Engineer: The target is a C40 family peptidase from Actinomycetes: MGPLGDRIVSTAASFEGTPYVYGATGPSSFDCSGFTSYVFKKMGISLPRTAQQQYDAVQHISKSQAQPGDLVFMGGSDSIYHVAIYAGNNKIWTAPEPGESVKLGNMFGDVSFGRAR

The starting nanobody, numbered sequentially along its chain, is: QVQLQESGGGLVQAGESLRLSCAASGGTSSVYALGWFRQAPGKEREFVASIRRSGSRRYAMDFVKGRFTISRDNSKNTLYLQMNSLKPEDTAVYYCAANVFPYGFIDPRAYNYWGQGTQVTVSS

Co-folded model of the target and the binder:
Amino acid sequence: MGPLGDRIVSTAASFEGTPYVYGATGPSSFDCSGFTSYVFKKMGISLPRTAQQQYDAVQHISKSQAQPGDLVFMGGSDSIYHVAIYAGNNKIWTAPEPGESVKLGNMFGDVSFGRAR
Amino acid sequence: QVQLQESGGGLVQAGESLRLSCAASGGTSSVYALGWFRQAPGKEREFVASIRRSGSRRYAMDFVKGRFTISRDNSKNTLYLQMNSLKPEDTAVYYCAANVFPYGFIDPRAYNYWGQGTQVTVSS
Repeated sequence: MGPLGDRIVSTAASFEGTPYVYGATGPSSFDCSGFTSYVFKKMGISLPRTAQQQYDAVQHISKSQAQPGDLVFMGGSDSIYHVAIYAGNNKIWTAPEPGESVKLGNMFGDVSFGRAR
Repeated sequence: QVQLQESGGGLVQAGESLRLSCAASGGTSSVYALGWFRQAPGKEREFVASIRRSGSRRYAMDFVKGRFTISRDNSKNTLYLQMNSLKPEDTAVYYCAANVFPYGFIDPRAYNYWGQGTQVTVSS
């Protein structure tokens, strides 16, 4: 687990309780990819706006290679509908959906992993 | 496998109301949420409203808030969309949809099961 990954996860966790709002990019509210973009921006890493664009832009890695601070994508490779920050131990930091807030949550369904430099 | 069938569409004049129904059958115990989407000619399918299977939360997009109400009758496995104060801009094919997992329920790509759609046409 690298120091950058630790900083990404701790930064993600610092937004726990921030409301989900569709289209929001932070810091007062987020959608899923707005959350990942904002957290990575604080690390000096630029991510594209949408979950699909983030998937297309990052190095794809296996679950066995995944470390805390990597990105987790939900959906098919051409139909990504959600993105979150891997927290290790099959957990994610996510801006989940309207009516909820940023939280440490579970992964559901088949997921893929990506690493931003 | 969940099967969904919409009904209740038709031609109405602006300002009138319609009630859409969606009958759900099959393995509905696996469903996380049910929703309505619409697609006008030449546009992408867009989210309208959803309700969790538990019935505990409802969400509707701002462009229909106050005019459209989503509801369900658990005893009949039926989802409804009450559409009041209809405008020509509401003209579209309306789809009932169901997903299995949380997250991203505004995005049609998160939905596993779809009905065939019902046409709503609102004339001026």

Analyst: All structures and binding effects here are computed rather than measured, and may be mistaken.

Engineer: What happens with Y103Q and D107M in the binder's CDR3?

Analyst: Tyr103 sits among the target's Met74, His82, Ile92, Thr94, Pro96 and Phe108, and hydrogen-bonds with Glu97 and Asn106. Asp107 touches target Tyr81. Computed binding goes down sharply, and the variant has no reliable placement. Losing such a well-enclosed ring is the likely cause, though the changes aren't separated.

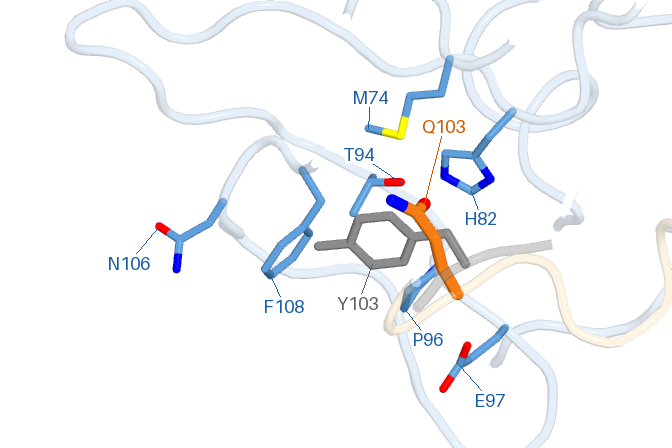
Y103Q overlaid on the earlier pose near Met74, His82 and Phe108, with the old side chain gray, the new one orange and target residues blue. Only one of the repeated predictions is pictured each time, with dashes for its possible hydrogen bonds; the text goes by what most predictions agree on, which may be fewer bonds.

Engineer: And D107H with R109A?

Analyst: In CDR3, Asp107 lies against target Tyr81 and Arg109 against target Ser79. The pair comes out ahead in the prediction and becomes the baseline. Both new residues keep those partners, while binder Ile106 loses target Pro98. Histidine may suit an aromatic neighbor better than aspartate does, but either change could be responsible.

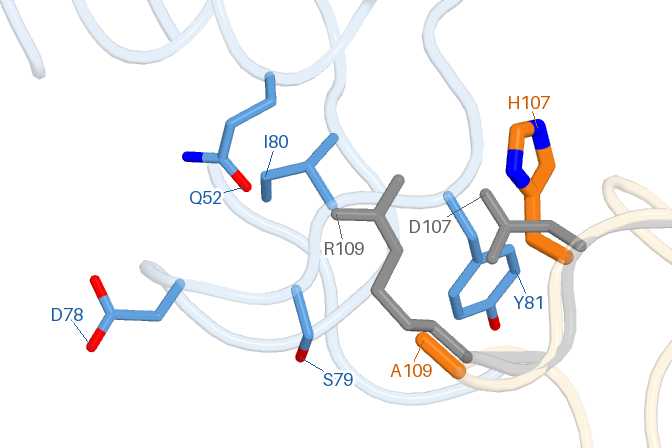
D107H and R109A beside the target's Asp78, Ser79 and Tyr81.

Engineer: How about P102V, Y103F and I106V?

Analyst: Pro102 rests on target Phe108, Ile106 meets target Tyr22, and Tyr103 occupies its pocket. This variant ranks far lower, with its position on the target uncertain. Phenylalanine lacks the hydroxyl that probably bonds to the target's Asn106 backbone, and replacing proline may loosen the loop. Either could contribute.

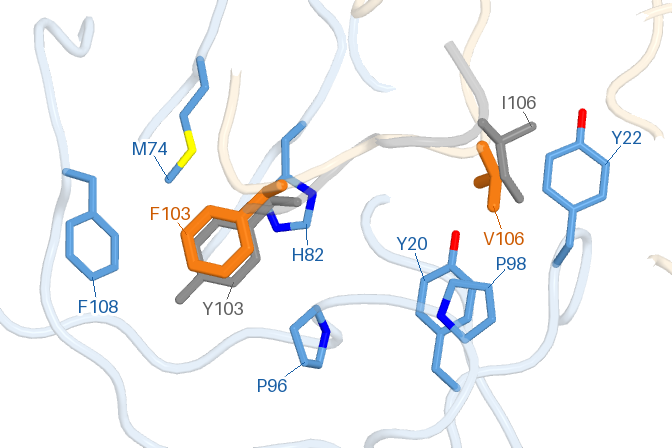
Y103F and I106V with target Tyr22, Met74, His82 and Phe108.

Engineer: What about F101R with Y103M?

Analyst: Phe101 covers the target's Phe108 and Gly109, next to the Tyr103 pocket. The result is a much poorer predicted binder, without a dependable docked structure. Methionine is hydrophobic, but it probably cannot reproduce tyrosine's flat ring and hydrogen bonding. The arginine's share of the loss is unknown.

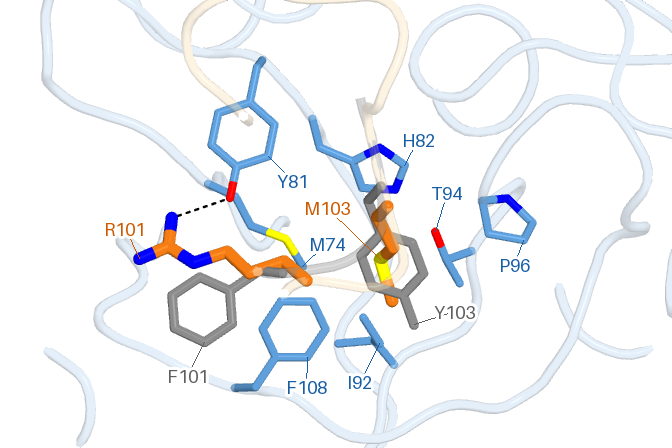
F101R and Y103M near target Met74, Tyr81, His82 and Phe108.

Engineer: Suppose the changes are F101W, Y103W and I106F?

Analyst: The old residues contact the target at Phe108 and Gly109, the pocket, and Tyr22, respectively. The larger rings come out far behind in the prediction. Trp101 keeps its partners, and Phe106 adds target Tyr20 and Pro98. Trp103 still occupies the pocket but loses Phe108 and both hydrogen bonds, suggesting that bulk cannot replace tyrosine's particular fit.

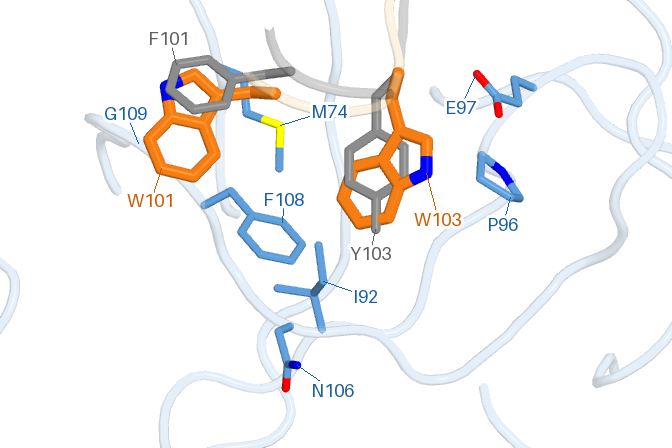
F101W and Y103W among target Met74, Glu97, Asn106 and Phe108.

Engineer: What does R57S do alone?

Analyst: Arg57, in CDR2, forms a salt bridge with target Glu100, lies against Gly99 and hydrogen-bonds to its backbone. The change is expected to reduce affinity greatly, and no trustworthy pose emerges. Serine is probably too short to reach across this target loop.

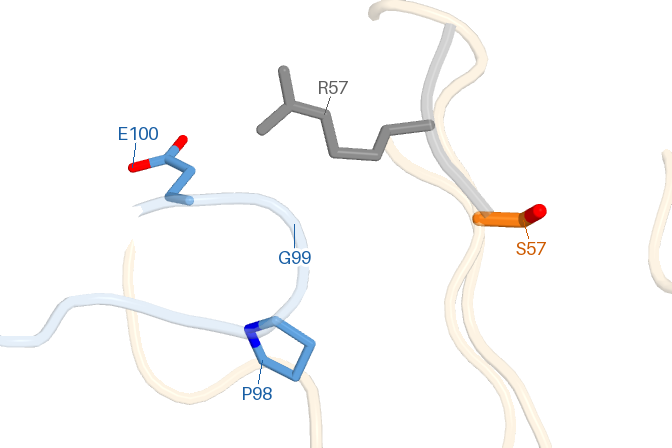
R57S overlaid on the earlier pose beside target Pro98, Gly99 and Glu100.

Engineer: And I106S?

Analyst: Ile106, in CDR3, leans on target Tyr22. Computed binding goes up, so serine joins the baseline. It only grazes Tyr22, and the contacts don't explain the gain. A small polar residue may simply fit this part of the loop more comfortably.

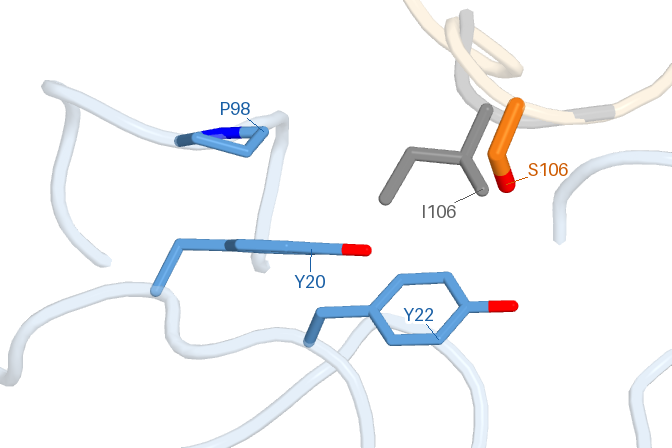
I106S near the target's Tyr20, Tyr22 and Pro98.

Engineer: How does R52N fare?

Analyst: Arg52, in CDR2, forms salt bridges with the target's Glu97 and Glu100. The variant ranks about level, and the baseline keeps arginine. Asn52 has no lasting contact, while binder Arg57 adds packing against Glu100. That may compensate, or these bridges may contribute little once the cost of displacing water is paid.

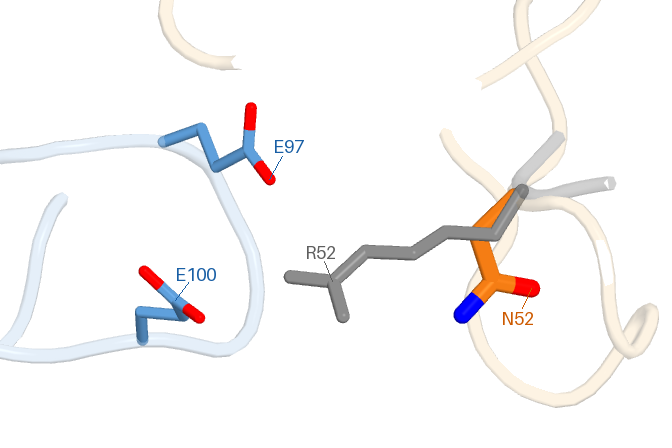
R52N with the target's Glu97 and Glu100.

Engineer: What if R57S comes with F101H and S106L?

Analyst: Arg57 engages target Gly99 and Glu100, Phe101 contacts Phe108 and Gly109, and Ser106 skims Tyr22. The combination ranks much lower and cannot be placed with confidence. R57S alone already causes a large predicted loss, so this says little about the other changes.

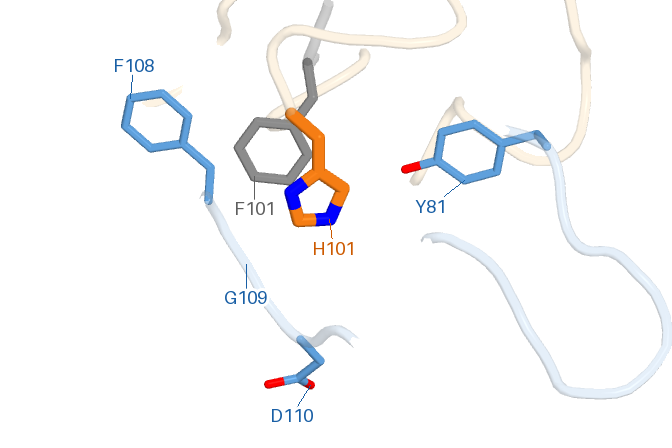
F101H near target Tyr81, Phe108 and Gly109.

Engineer: What about Y32N, Y59K and H107L?

Analyst: Tyr32 in CDR1 touches and hydrogen-bonds to target Glu97, Tyr59 in CDR2 lies on Pro98, and His107 meets Tyr81. Computed binding goes down steeply, leaving the binding mode unresolved. Removing rings from separate parts of the interface together probably costs too much, but no single change can be blamed.

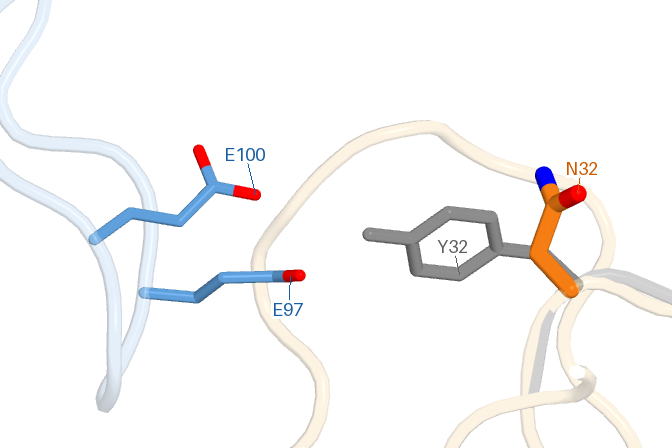
Y32N overlaid on the earlier pose near target Glu97 and Glu100.

Engineer: And R57Y, N99R and F101S together?

Analyst: Arg57 contacts target Gly99 and Glu100, Asn99 in CDR3 has no stable partner, and Phe101 covers Phe108 and Gly109. This is a better predicted binder, and all three changes enter the baseline. Tyr57 lies across target Pro98 and Gly99, Arg99 forms a salt bridge with Glu97, and Ser101 hydrogen-bonds to Tyr81 while still touching Phe108.

Elsewhere, binder Tyr32 gains a hydrogen bond to Glu100, Arg52 gains one to the Pro98 backbone, and Val100 reaches Phe108. Tyr32's packing and Tyr103's backbone bond with Glu97 disappear. The ring plausibly supplies coverage that serine at 57 could not, while the new arginine complements the acidic loop, but the credit can't be divided.

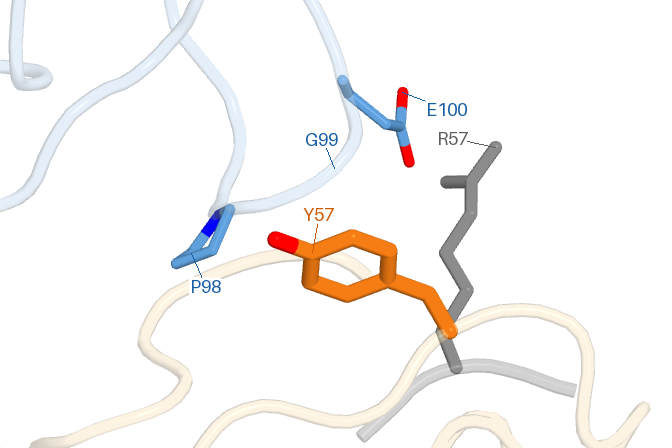
R57Y beside target Pro98, Gly99 and Glu100.

Engineer: What follows from Y57R, R99I and S101K?

Analyst: Those replace the ring on target Pro98 and Gly99, the bridge to Glu97, and the serine by Tyr81 and Phe108. The variant comes out far behind in the prediction. Arg57 regains Glu100 and Lys101 still hydrogen-bonds to Tyr81, but Ile99 has no steady partner. The contacts just gained by binder Tyr32, Arg52 and Val100 vanish. Since earlier baselines tolerate Arg57, the changes at 99 and 101 are the likelier causes.

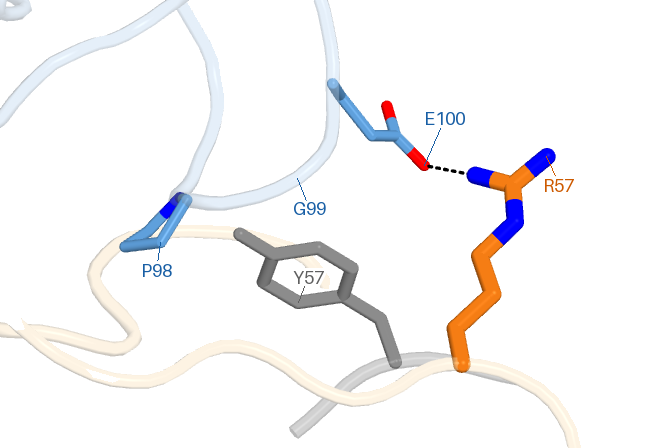
Y57R next to the target's Pro98, Gly99 and Glu100.

Engineer: How about Y57F with G104L?

Analyst: Tyr57 covers target Pro98 and Gly99, while Gly104 in CDR3 only brushes Tyr81 and His82. The pair is expected to reduce affinity substantially. Phe57 retains its contacts. Leu104 presses against Tyr81 and makes a backbone hydrogen bond with target Pro96, but binder Tyr103 loses Tyr81 and Phe105 loses Glu97. Leucine probably disturbs its neighbors, although the missing hydroxyl at 57 could also matter.

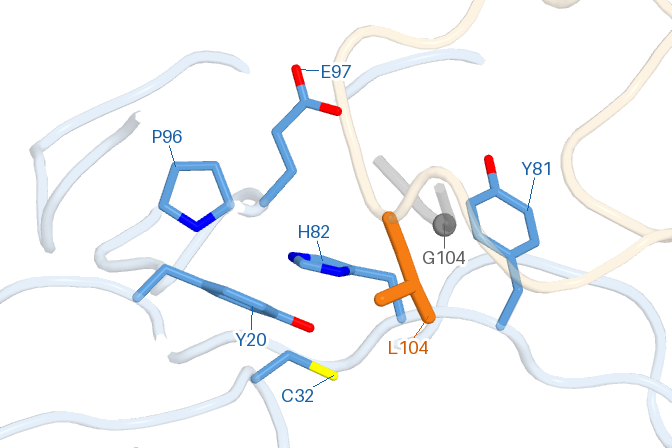
G104L among target Tyr20, Tyr81, His82 and Pro96.

Engineer: What does A109V do?

Analyst: Ala109 touches target Ser79. Computed binding is essentially unchanged, so alanine stays. Valine also reaches target Tyr81, but binder Ser101 loses its hydrogen bond and packing with that residue. The gain and loss may cancel.

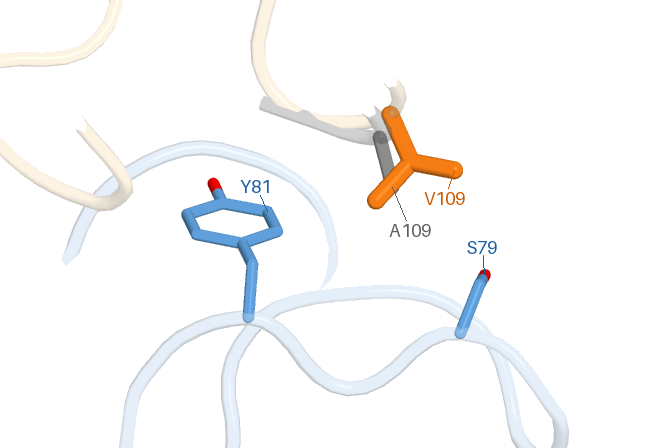
A109V beside target Ser79 and Tyr81.

Engineer: And S101V?

Analyst: Ser101 hydrogen-bonds to target Tyr81 and touches both it and Phe108. The variant ties in the prediction, and serine remains. Valine contacts both rings without the hydrogen bond, while binder Val100 loses Phe108. That bond therefore seems dispensable, perhaps offset by hydrophobic contact.

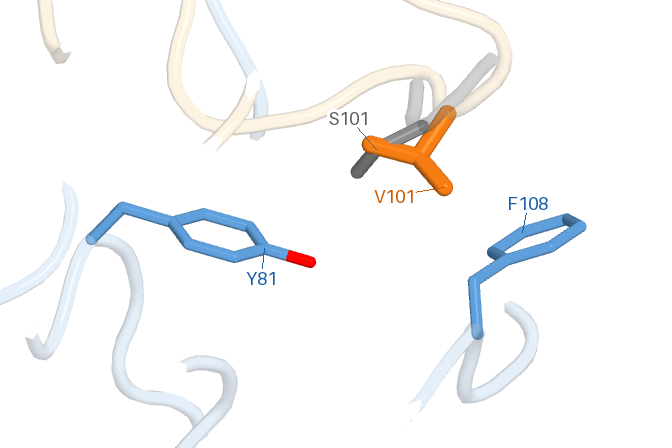
S101V with the target's Tyr81 and Phe108.

Engineer: Which design is best overall?

Analyst: The one carrying R57Y, N99R, F101S, I106S, D107H and R109A. It ranks far higher than the start, with a confidently modelled interface: QVQLQESGGGLVQAGESLRLSCAASGGTSSVYALGWFRQAPGKEREFVASIRRSGSYRYAMDFVKGRFTISRDNSKNTLYLQMNSLKPEDTAVYYCAARVSPYGFSHPAAYNYWGQGTQVTVSS

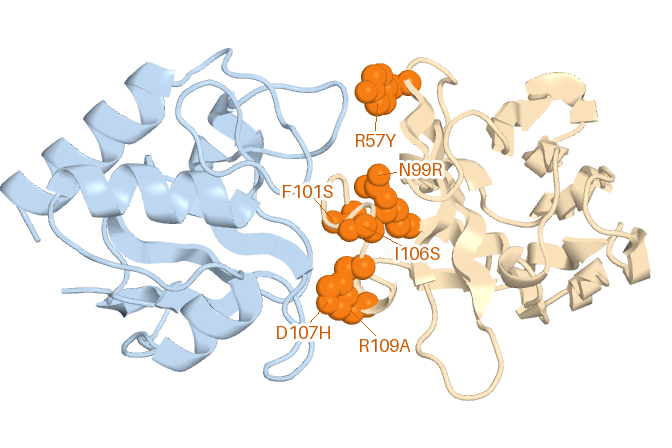
The final complex, with the target pale blue, the binder pale orange and side chains that differ from the start as orange spheres.

Engineer: What does this target want from a binder?

Analyst: The predictions favor tyrosine at binder position 103, enclosed by target residues including Met74, His82, Pro96 and Phe108, and bonded to the Asn106 backbone. Every variant replacing it ranks far lower, though always with other changes present. The target's Glu97 to Glu100 loop appears to suit rings over its proline and glycine, from Tyr57, Tyr59 and Phe105, and polar partners for its glutamates, from Tyr32 and Arg99. Arg52 also binds there in the model but is replaceable in the setting examined.

The preferred designs have serine or valine at 101, serine at 106, histidine at 107 against target Tyr81, and alanine or valine at 109. The predictions argue against shortening 57 to serine and, less directly, against adding bulk at 104 or removing the charge at 99.